# An antibody Fv against a DUF2470 domain

A leucine near the end of a helix sat at the heart of this site, beside a second leucine, with charged residues close by and a glycine leading into a loop. The target was a DUF2470 domain-containing protein from Actinomycetes, and the binder an antibody Fv. All structures and binding outcomes here were computed, not measured.

Target: MNPFTPDVVTAIMRHMNGDHADDCRVICQGLGRQPGATAAAMTGMDAAGMEFEATVDGAPVPVRVPFRATLTERRQVRAEAAWMYRESCALLGVTPRPDAS

Starting design: VH: EVQLQESGPSLVKPSQTLSLTCSVTGDKISRYLQSWIRKFPGNKLEYMGYISILAKTNYHPSLKSRISITRDTSKNQYYLQLNSVTTEDTATYYCASKPPWVWGAGTTVTVSS VL: DIVLTQSPATLSVTPGDSVSLSCRASQSIDDVLHWYQQKSHESPRLLIKYADELESGIPSRFSGSGSGTDFTLSINSVETEDFGMYFCQQAESKPRTFGGGTKLEIK

Predicted structure:
Amino acid sequence: MNPFTPDVVTAIMRHMNGDHADDCRVICQGLGRQPGATAAAMTGMDAAGMEFEATVDGAPVPVRVPFRATLTERRQVRAEAAWMYRESCALLGVTPRPDAS
Amino acid sequence: EVQLQESGPSLVKPSQTLSLTCSVTGDKISRYLQSWIRKFPGNKLEYMGYISILAKTNYHPSLKSRISITRDTSKNQYYLQLNSVTTEDTATYYCASKPPWVWGAGTTVTVSS
Amino acid sequence: DIVLTQSPATLSVTPGDSVSLSCRASQSIDDVLHWYQQKSHESPRLLIKYADELESGIPSRFSGSGSGTDFTLSINSVETEDFGMYFCQQAESKPRTFGGGTKLEIK
Repeated sequence: MNPFTPDVVTAIMRHMNGDHADDCRVICQGLGRQPGATAAAMTGMDAAGMEFEATVDGAPVPVRVPFRATLTERRQVRAEAAWMYRESCALLGVTPRPDAS
Repeated sequence: EVQLQESGPSLVKPSQTLSLTCSVTGDKISRYLQSWIRKFPGNKLEYMGYISILAKTNYHPSLKSRISITRDTSKNQYYLQLNSVTTEDTATYYCASKPPWVWGAGTTVTVSS
Repeated sequence: DIVLTQSPATLSVTPGDSVSLSCRASQSIDDVLHWYQQKSHESPRLLIKYADELESGIPSRFSGSGSGTDFTLSINSVETEDFGMYFCQQAESKPRTFGGGTKLEIK
């Protein structure tokens, strides 16, 4: 019951884990409720949420962050990931990085 | 759903310490960043500081020598302590959450002899 | 500290008018700018996050725009419930700061 194909999920994971690896850590610390996370990587997603593996005290910890709504399109995932990052920054009291163009 | 209520004295004398409590219902304060903000006469707002979900504090530089923000997660409360007040500290004090996207009702504190 | 200058200080309008409120930052704050409304005897209410993200439950007649140093809050067809104070707030740089406010009042 995942409307996103494996190819789409892989592409999203590649983008998040390549250019946005620090975003994954911030999301896990904030919305993911793992304040001790020192690193994280996206490991999957479905229409309802995004999944990560965080490093906490040197050990892997699975983390799931639900989306605000059921998503069916890739552009919705991009927007929701951006929101998850910014919301997590707000919870941590850190300034979000500016968008790169 | 998250609701905040400030409590504390309405009158404090110069040189004393102002102590306020923010009581939170609807969710655990450990889940959100908690802030104190004040509104001076004339409608000027000042962001006094916060305590993050990591329990790390950040204070406005002009207040840093005399402000303390703390929390008690077992009581679901957080606190403002402002030392050595003057009449310039007269204001309405708000607690806020998420950061300051959800605000309490505010409590007016007058600093006067 | 980043200074946020709001203009005009007071804006007198008739219900049904459309208005724009300005917030100008003393240096770039990217889009980390939030808008609040405060009516008499009420606590502030968040309207817009990150310059243009309308908060859930806020009427669609409110919108925000801008980035860098110049930001605008727009109200299309002002209703009687919209009168009150409007504040912008930046969280790009510490200390976090507010603008001086714009009072929206009935003409």

Numbering runs sequentially along each chain. Binder residues carry VH or VL, and unprefixed residues belong to the target. Each step mutated the working design, meaning the best so far, and was compared with it.

## Step 1: VH Y50G + VL D31G

With VH Y50G + VL D31G in place, predicted engagement worsened, and the pair was dropped. VH Y50 had rested on G93 and hydrogen-bonded to its backbone, while VL D31 had formed a salt bridge with R86. Glycine offers neither side chain, but the variant had no reliable pose, and the two effects could not be separated.

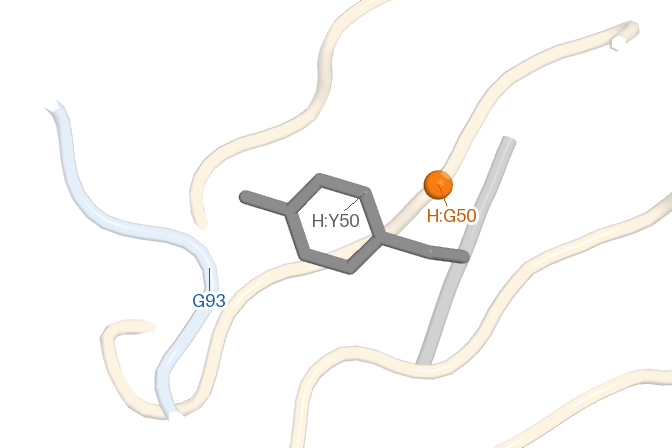
VH Y50G beside G93, with the old side chain gray, the new one orange and target residues blue. Dashes in these pictures mark polar contacts in a single prediction; a bond that most other predictions lack is treated as absent in the text.

## Step 2: VH I53V

In this model, VH I53V appeared to bind worse and was set aside. The isoleucine, in CDR-H2, had packed against L91 and L92. Valine is only a carbon smaller, and with its placement uncertain, the contacts did not explain the loss.

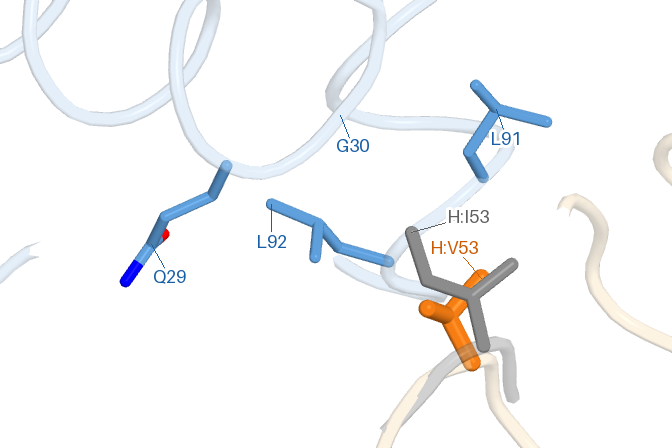
VH I53V overlaid on the earlier pose, near Q29, G30, L91 and L92.

## Step 3: VL Y50P

I'd call VL Y50P a predicted loss, and it was not kept. This CDR-L2 tyrosine had lain against R86 and hydrogen-bonded to its backbone. No dependable pose emerged, but proline lacks both the aromatic face and the hydroxyl.

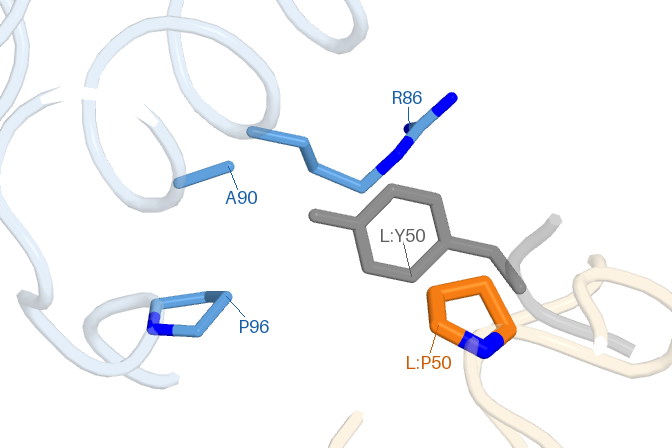
VL Y50P with R86, A90 and P96.

## Step 4: VH Y32P + VL Y50L

The VH Y32P + VL Y50L variant was a weaker predicted binder and was discarded. VH Y32 had only grazed R33 and L91, whereas VL Y50 had gripped R86. The pose was unresolved, and either a proline reshaping CDR-H1 or the missing VL tyrosine could have been responsible.

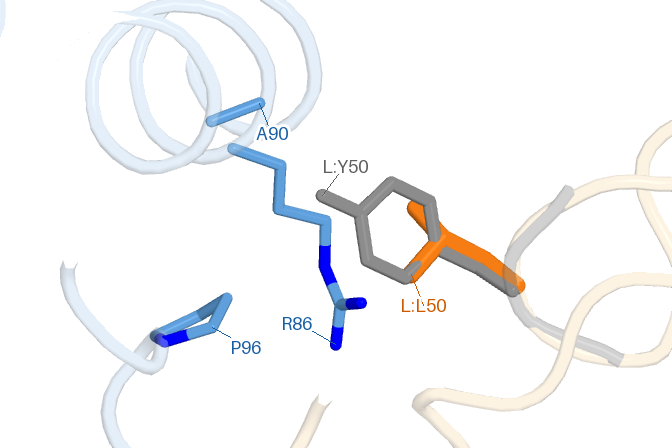
VL Y50L overlaid on the earlier pose, near R86, A90 and P96.

## Step 5: VH I53L

VH I53L was classed as lowering predicted affinity and was dropped. Leucine matches isoleucine in size but branches farther from the backbone, which may have fitted L91 and L92 less well. The model could not place the variant firmly enough to tell.

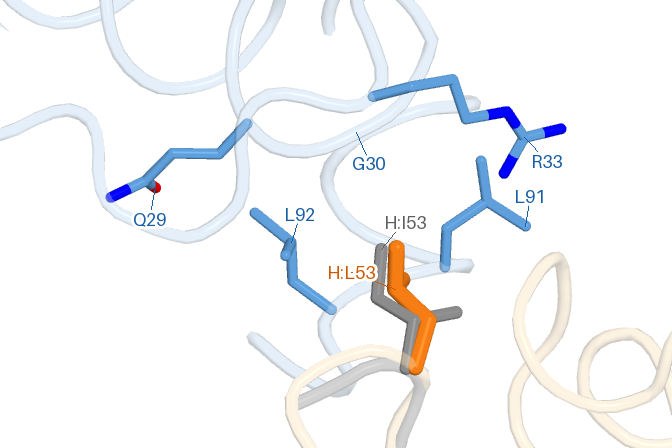
VH I53L among Q29, G30, R33, L91 and L92.

## Step 6: VH R31S

With VH R31S in place, modelled binding fell, so arginine stayed. It had packed against R33 and made a backbone hydrogen bond there, despite their like charges. Serine gave no trustworthy pose, and perhaps sacrificed more in packing than it saved in repulsion.

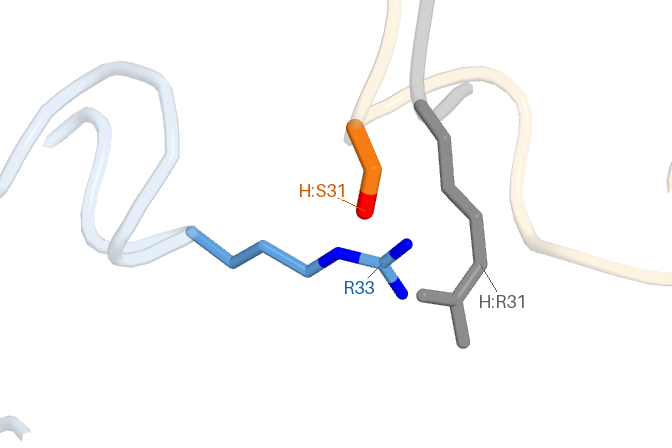
VH R31S beside R33.

## Step 7: VH P99F

In this model, VH P99F left the binder worse off and was rejected. The compact CDR-H3 proline had sat against A90. Phenylalanine may have crowded that spot or loosened the loop, though no clear pose showed which.

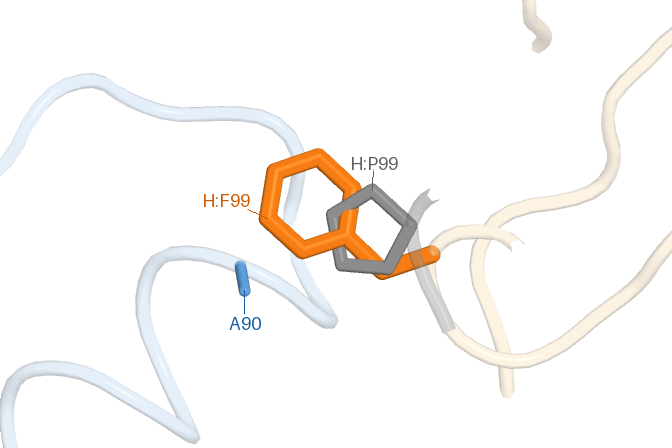
VH P99F beside A90.

## Step 8: VL Y50F

I'd count VL Y50F as a predicted setback, and it was not adopted. It retained the ring that had lain on R86, removing only the hydroxyl. The complex could not be placed with confidence, but the result suggested that the hydroxyl mattered in this background.

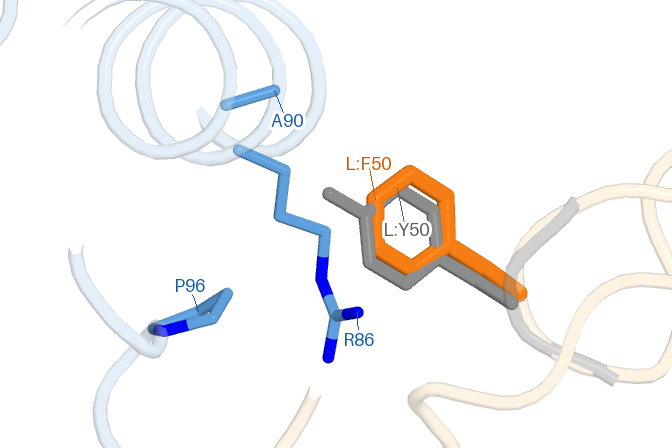
VL Y50F overlaid on the earlier pose, near R86, A90 and P96.

## Step 9: VL Y50M

Set against the working design, VL Y50M was a weaker predicted binder and was dropped. Its pose, too, was uncertain. Like proline, leucine and phenylalanine, methionine could not reproduce tyrosine's combination of ring and hydroxyl against R86.

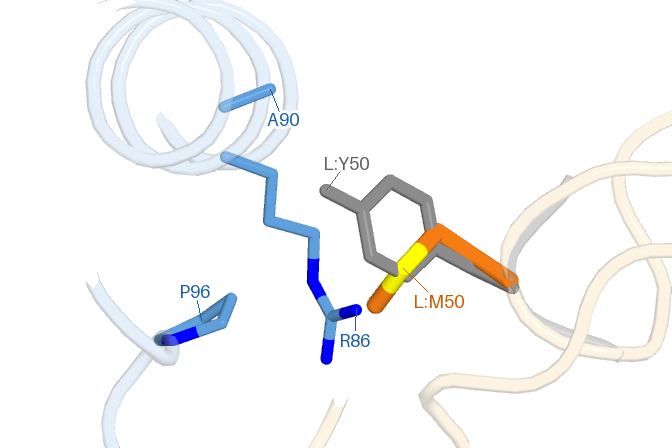
VL Y50M overlaid on the earlier pose, near R86, A90 and P96.

## Step 10: VH K98T

VH K98T was classed as raising predicted affinity and entered the working design. The CDR-H3 lysine had made no stable contact, and threonine merely brushed A90 and L91. However, VH I53 gained a backbone-to-backbone hydrogen bond with L91, and VH P99 shifted its packing from A90 to E87. The smaller, neutral residue probably helped its neighbors settle.

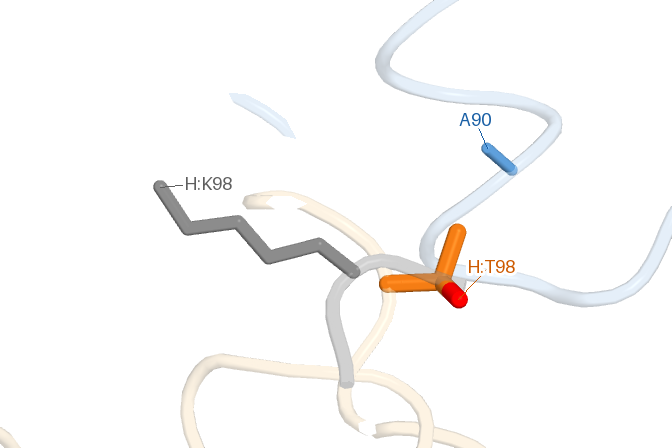
VH K98T near A90.

## Step 11: VH I53V + VL E92D

With VH I53V + VL E92D in place, predicted engagement was about the same, and the working design stood. Valine preserved the packing on L91 and L92 and the backbone bond to L91. Aspartate kept the backbone bond to T95. VH P99 regained A90, while VH R31 lost its hydrogen bond to R33. Valine's cost in step 2 therefore seemed to depend on the surrounding sequence.

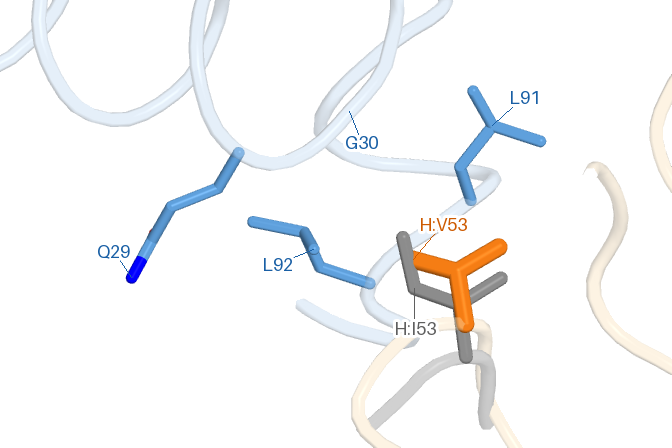
VH I53V near Q29, G30, L91 and L92.

## Step 12: VH L33F

In this model, VH L33F appeared to bind far worse and was discarded. The CDR-H1 leucine had packed on L91. The variant had no credible pose, plausibly because a rigid ring overfilled a close fit.

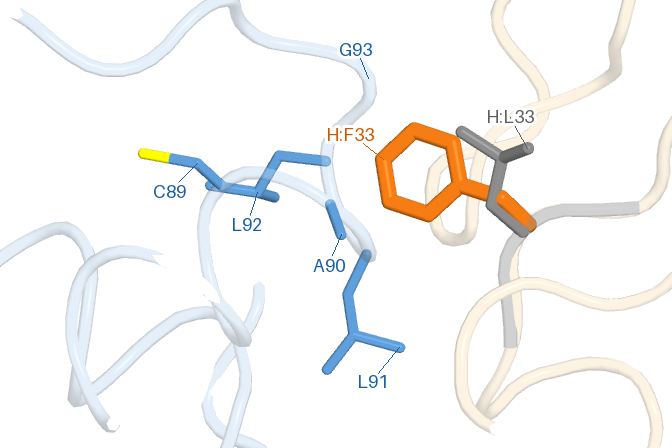
VH L33F overlaid on the earlier pose, near C89, A90, L91, L92 and G93.

## Step 13: VH L33V

I'd call VH L33V a large predicted loss, so leucine stayed. Again the pose was unresolved, and valine may have fallen short of L91. With larger and smaller hydrophobic residues both failing, this position seemed to select for shape.

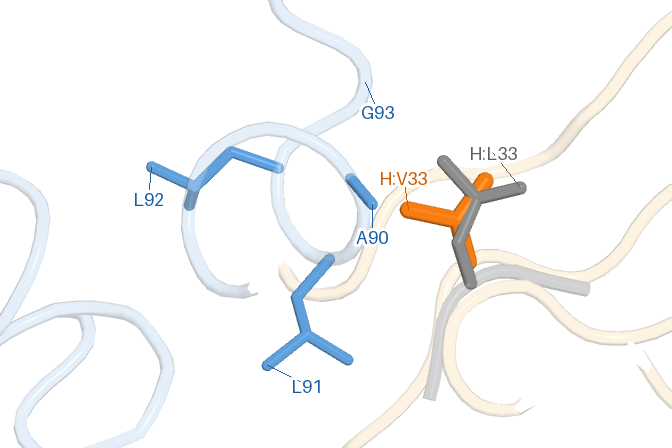
VH L33V overlaid on the earlier pose, near A90, L91, L92 and G93.

## Step 14: VH R31Y + VH S52N

The VH R31Y + VH S52N variant was a stronger predicted binder and became the working design. Tyrosine kept the packing on R33 without the like charge, though the backbone bond was absent in this pose. Asparagine packed on L92 as serine had and added a hydrogen bond to its backbone. Elsewhere, VH D27 gained a salt bridge with R33, and VH I53 lost its backbone bond to L91. Neither mutation was tested alone, so the credit belongs to the pair.

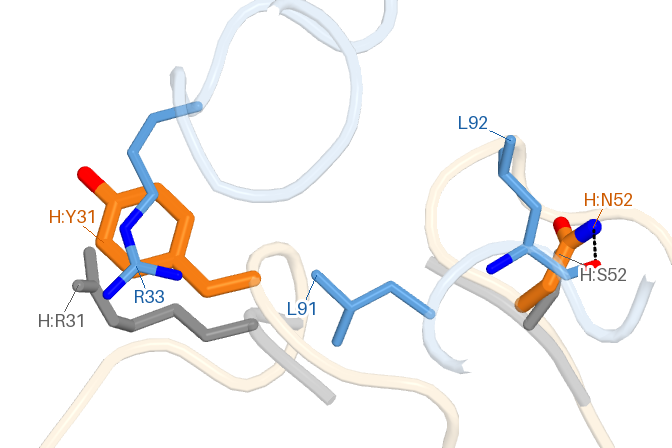
VH R31Y + VH S52N with R33, L91 and L92.

## Step 15: VL E92F

VL E92F was classed as enhancing predicted affinity and was carried forward. This CDR-L3 position kept its backbone hydrogen bond to T95, and the new ring also packed on that threonine. Glutamate and aspartate had offered only the bond, so the added nonpolar contact likely explained the gain.

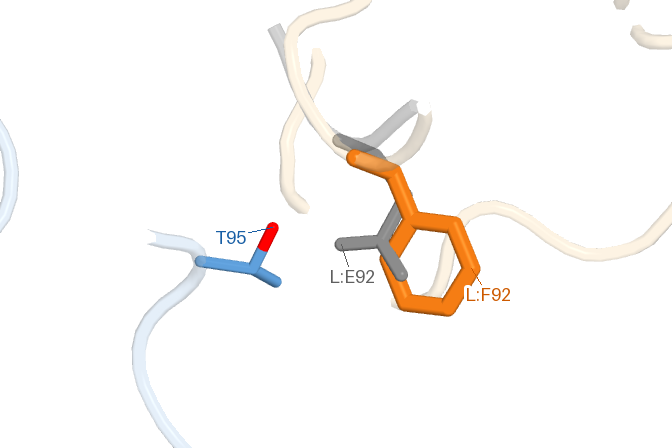
VL E92F beside T95.

## Step 16: VL R96W

With VL R96W in place, modelled engagement improved, and the mutation was kept. The CDR-L3 arginine had hardly reached G93, whereas tryptophan packed on it. Glycine leaves its backbone exposed, which probably suited a broad, flat ring.

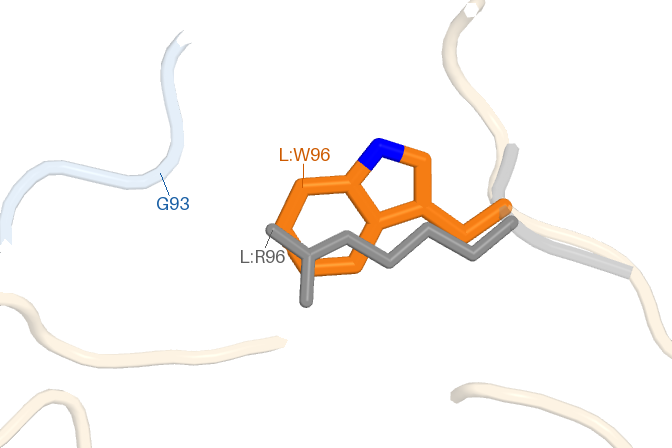
VL R96W beside G93.

## Step 17: VL D31S

In this model, VL D31S left binding about unchanged and was not adopted. Serine gave up the CDR-L1 salt bridge to R86 and made no lasting contact. VL E53 formed a bridge to R86 instead, which may have compensated.

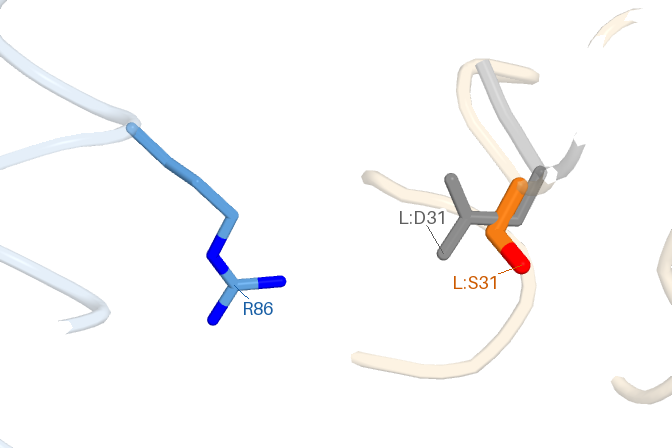
VL D31S near R86.

## Step 18: VL A91T

I'd call VL A91T neutral for predicted binding, and alanine stayed. Both residues only skimmed T95, so the larger side chain added no evident grip. VH W101 lost its packing on A90 without apparent cost.

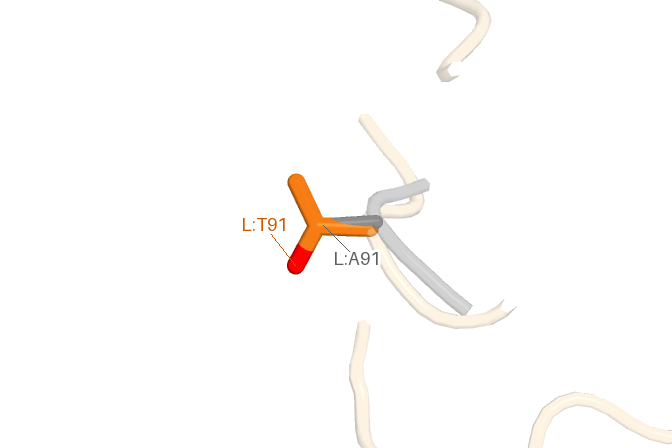
VL A91T, with no target residue close enough to be drawn.

## The resulting design

The best design came from step 16 and carried VH R31Y + VH S52N + VH K98T + VL E92F + VL R96W. It was predicted to bind far better than the start, with a confidently modelled interface.

Final design: VH: EVQLQESGPSLVKPSQTLSLTCSVTGDKISYYLQSWIRKFPGNKLEYMGYINILAKTNYHPSLKSRISITRDTSKNQYYLQLNSVTTEDTATYYCASTPPWVWGAGTTVTVSS VL: DIVLTQSPATLSVTPGDSVSLSCRASQSIDDVLHWYQQKSHESPRLLIKYADELESGIPSRFSGSGSGTDFTLSINSVETEDFGMYFCQQAFSKPWTFGGGTKLEIK

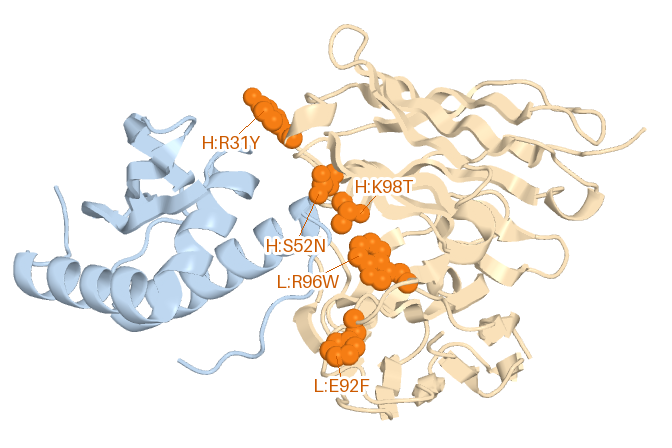
The whole final complex, with the target pale blue, the binder pale orange and mutated side chains as orange spheres.

## What this target wants

The predictions favored a closely fitted nonpolar surface over A90, L91 and L92: leucine at VH 33, proline at VH 99 and isoleucine at VH 53, where valine was tolerated in one background. VH Y32, VH L54 and VH W101 completed that surface, and threonine was preferred to lysine at VH 98.

Around this core, they favored aromatic rings: VH Y31 on R33, VH Y50 and VL W96 on G93, VL F92 on T95, and VL Y50 on R86 and P96. Hydrogen bonds to the target's backbone came from VH N52 at L92, and from VH Y50 and VL K94 at G93. VL K49 paired with E87, and R86 had an acidic partner, either VL D31 or VL E53.

The predictions argued most strongly against resizing VH L33. They also disfavored a bulky ring at VH 99, serine at VH 31, leucine at VH 53 and every replacement tried for VL Y50.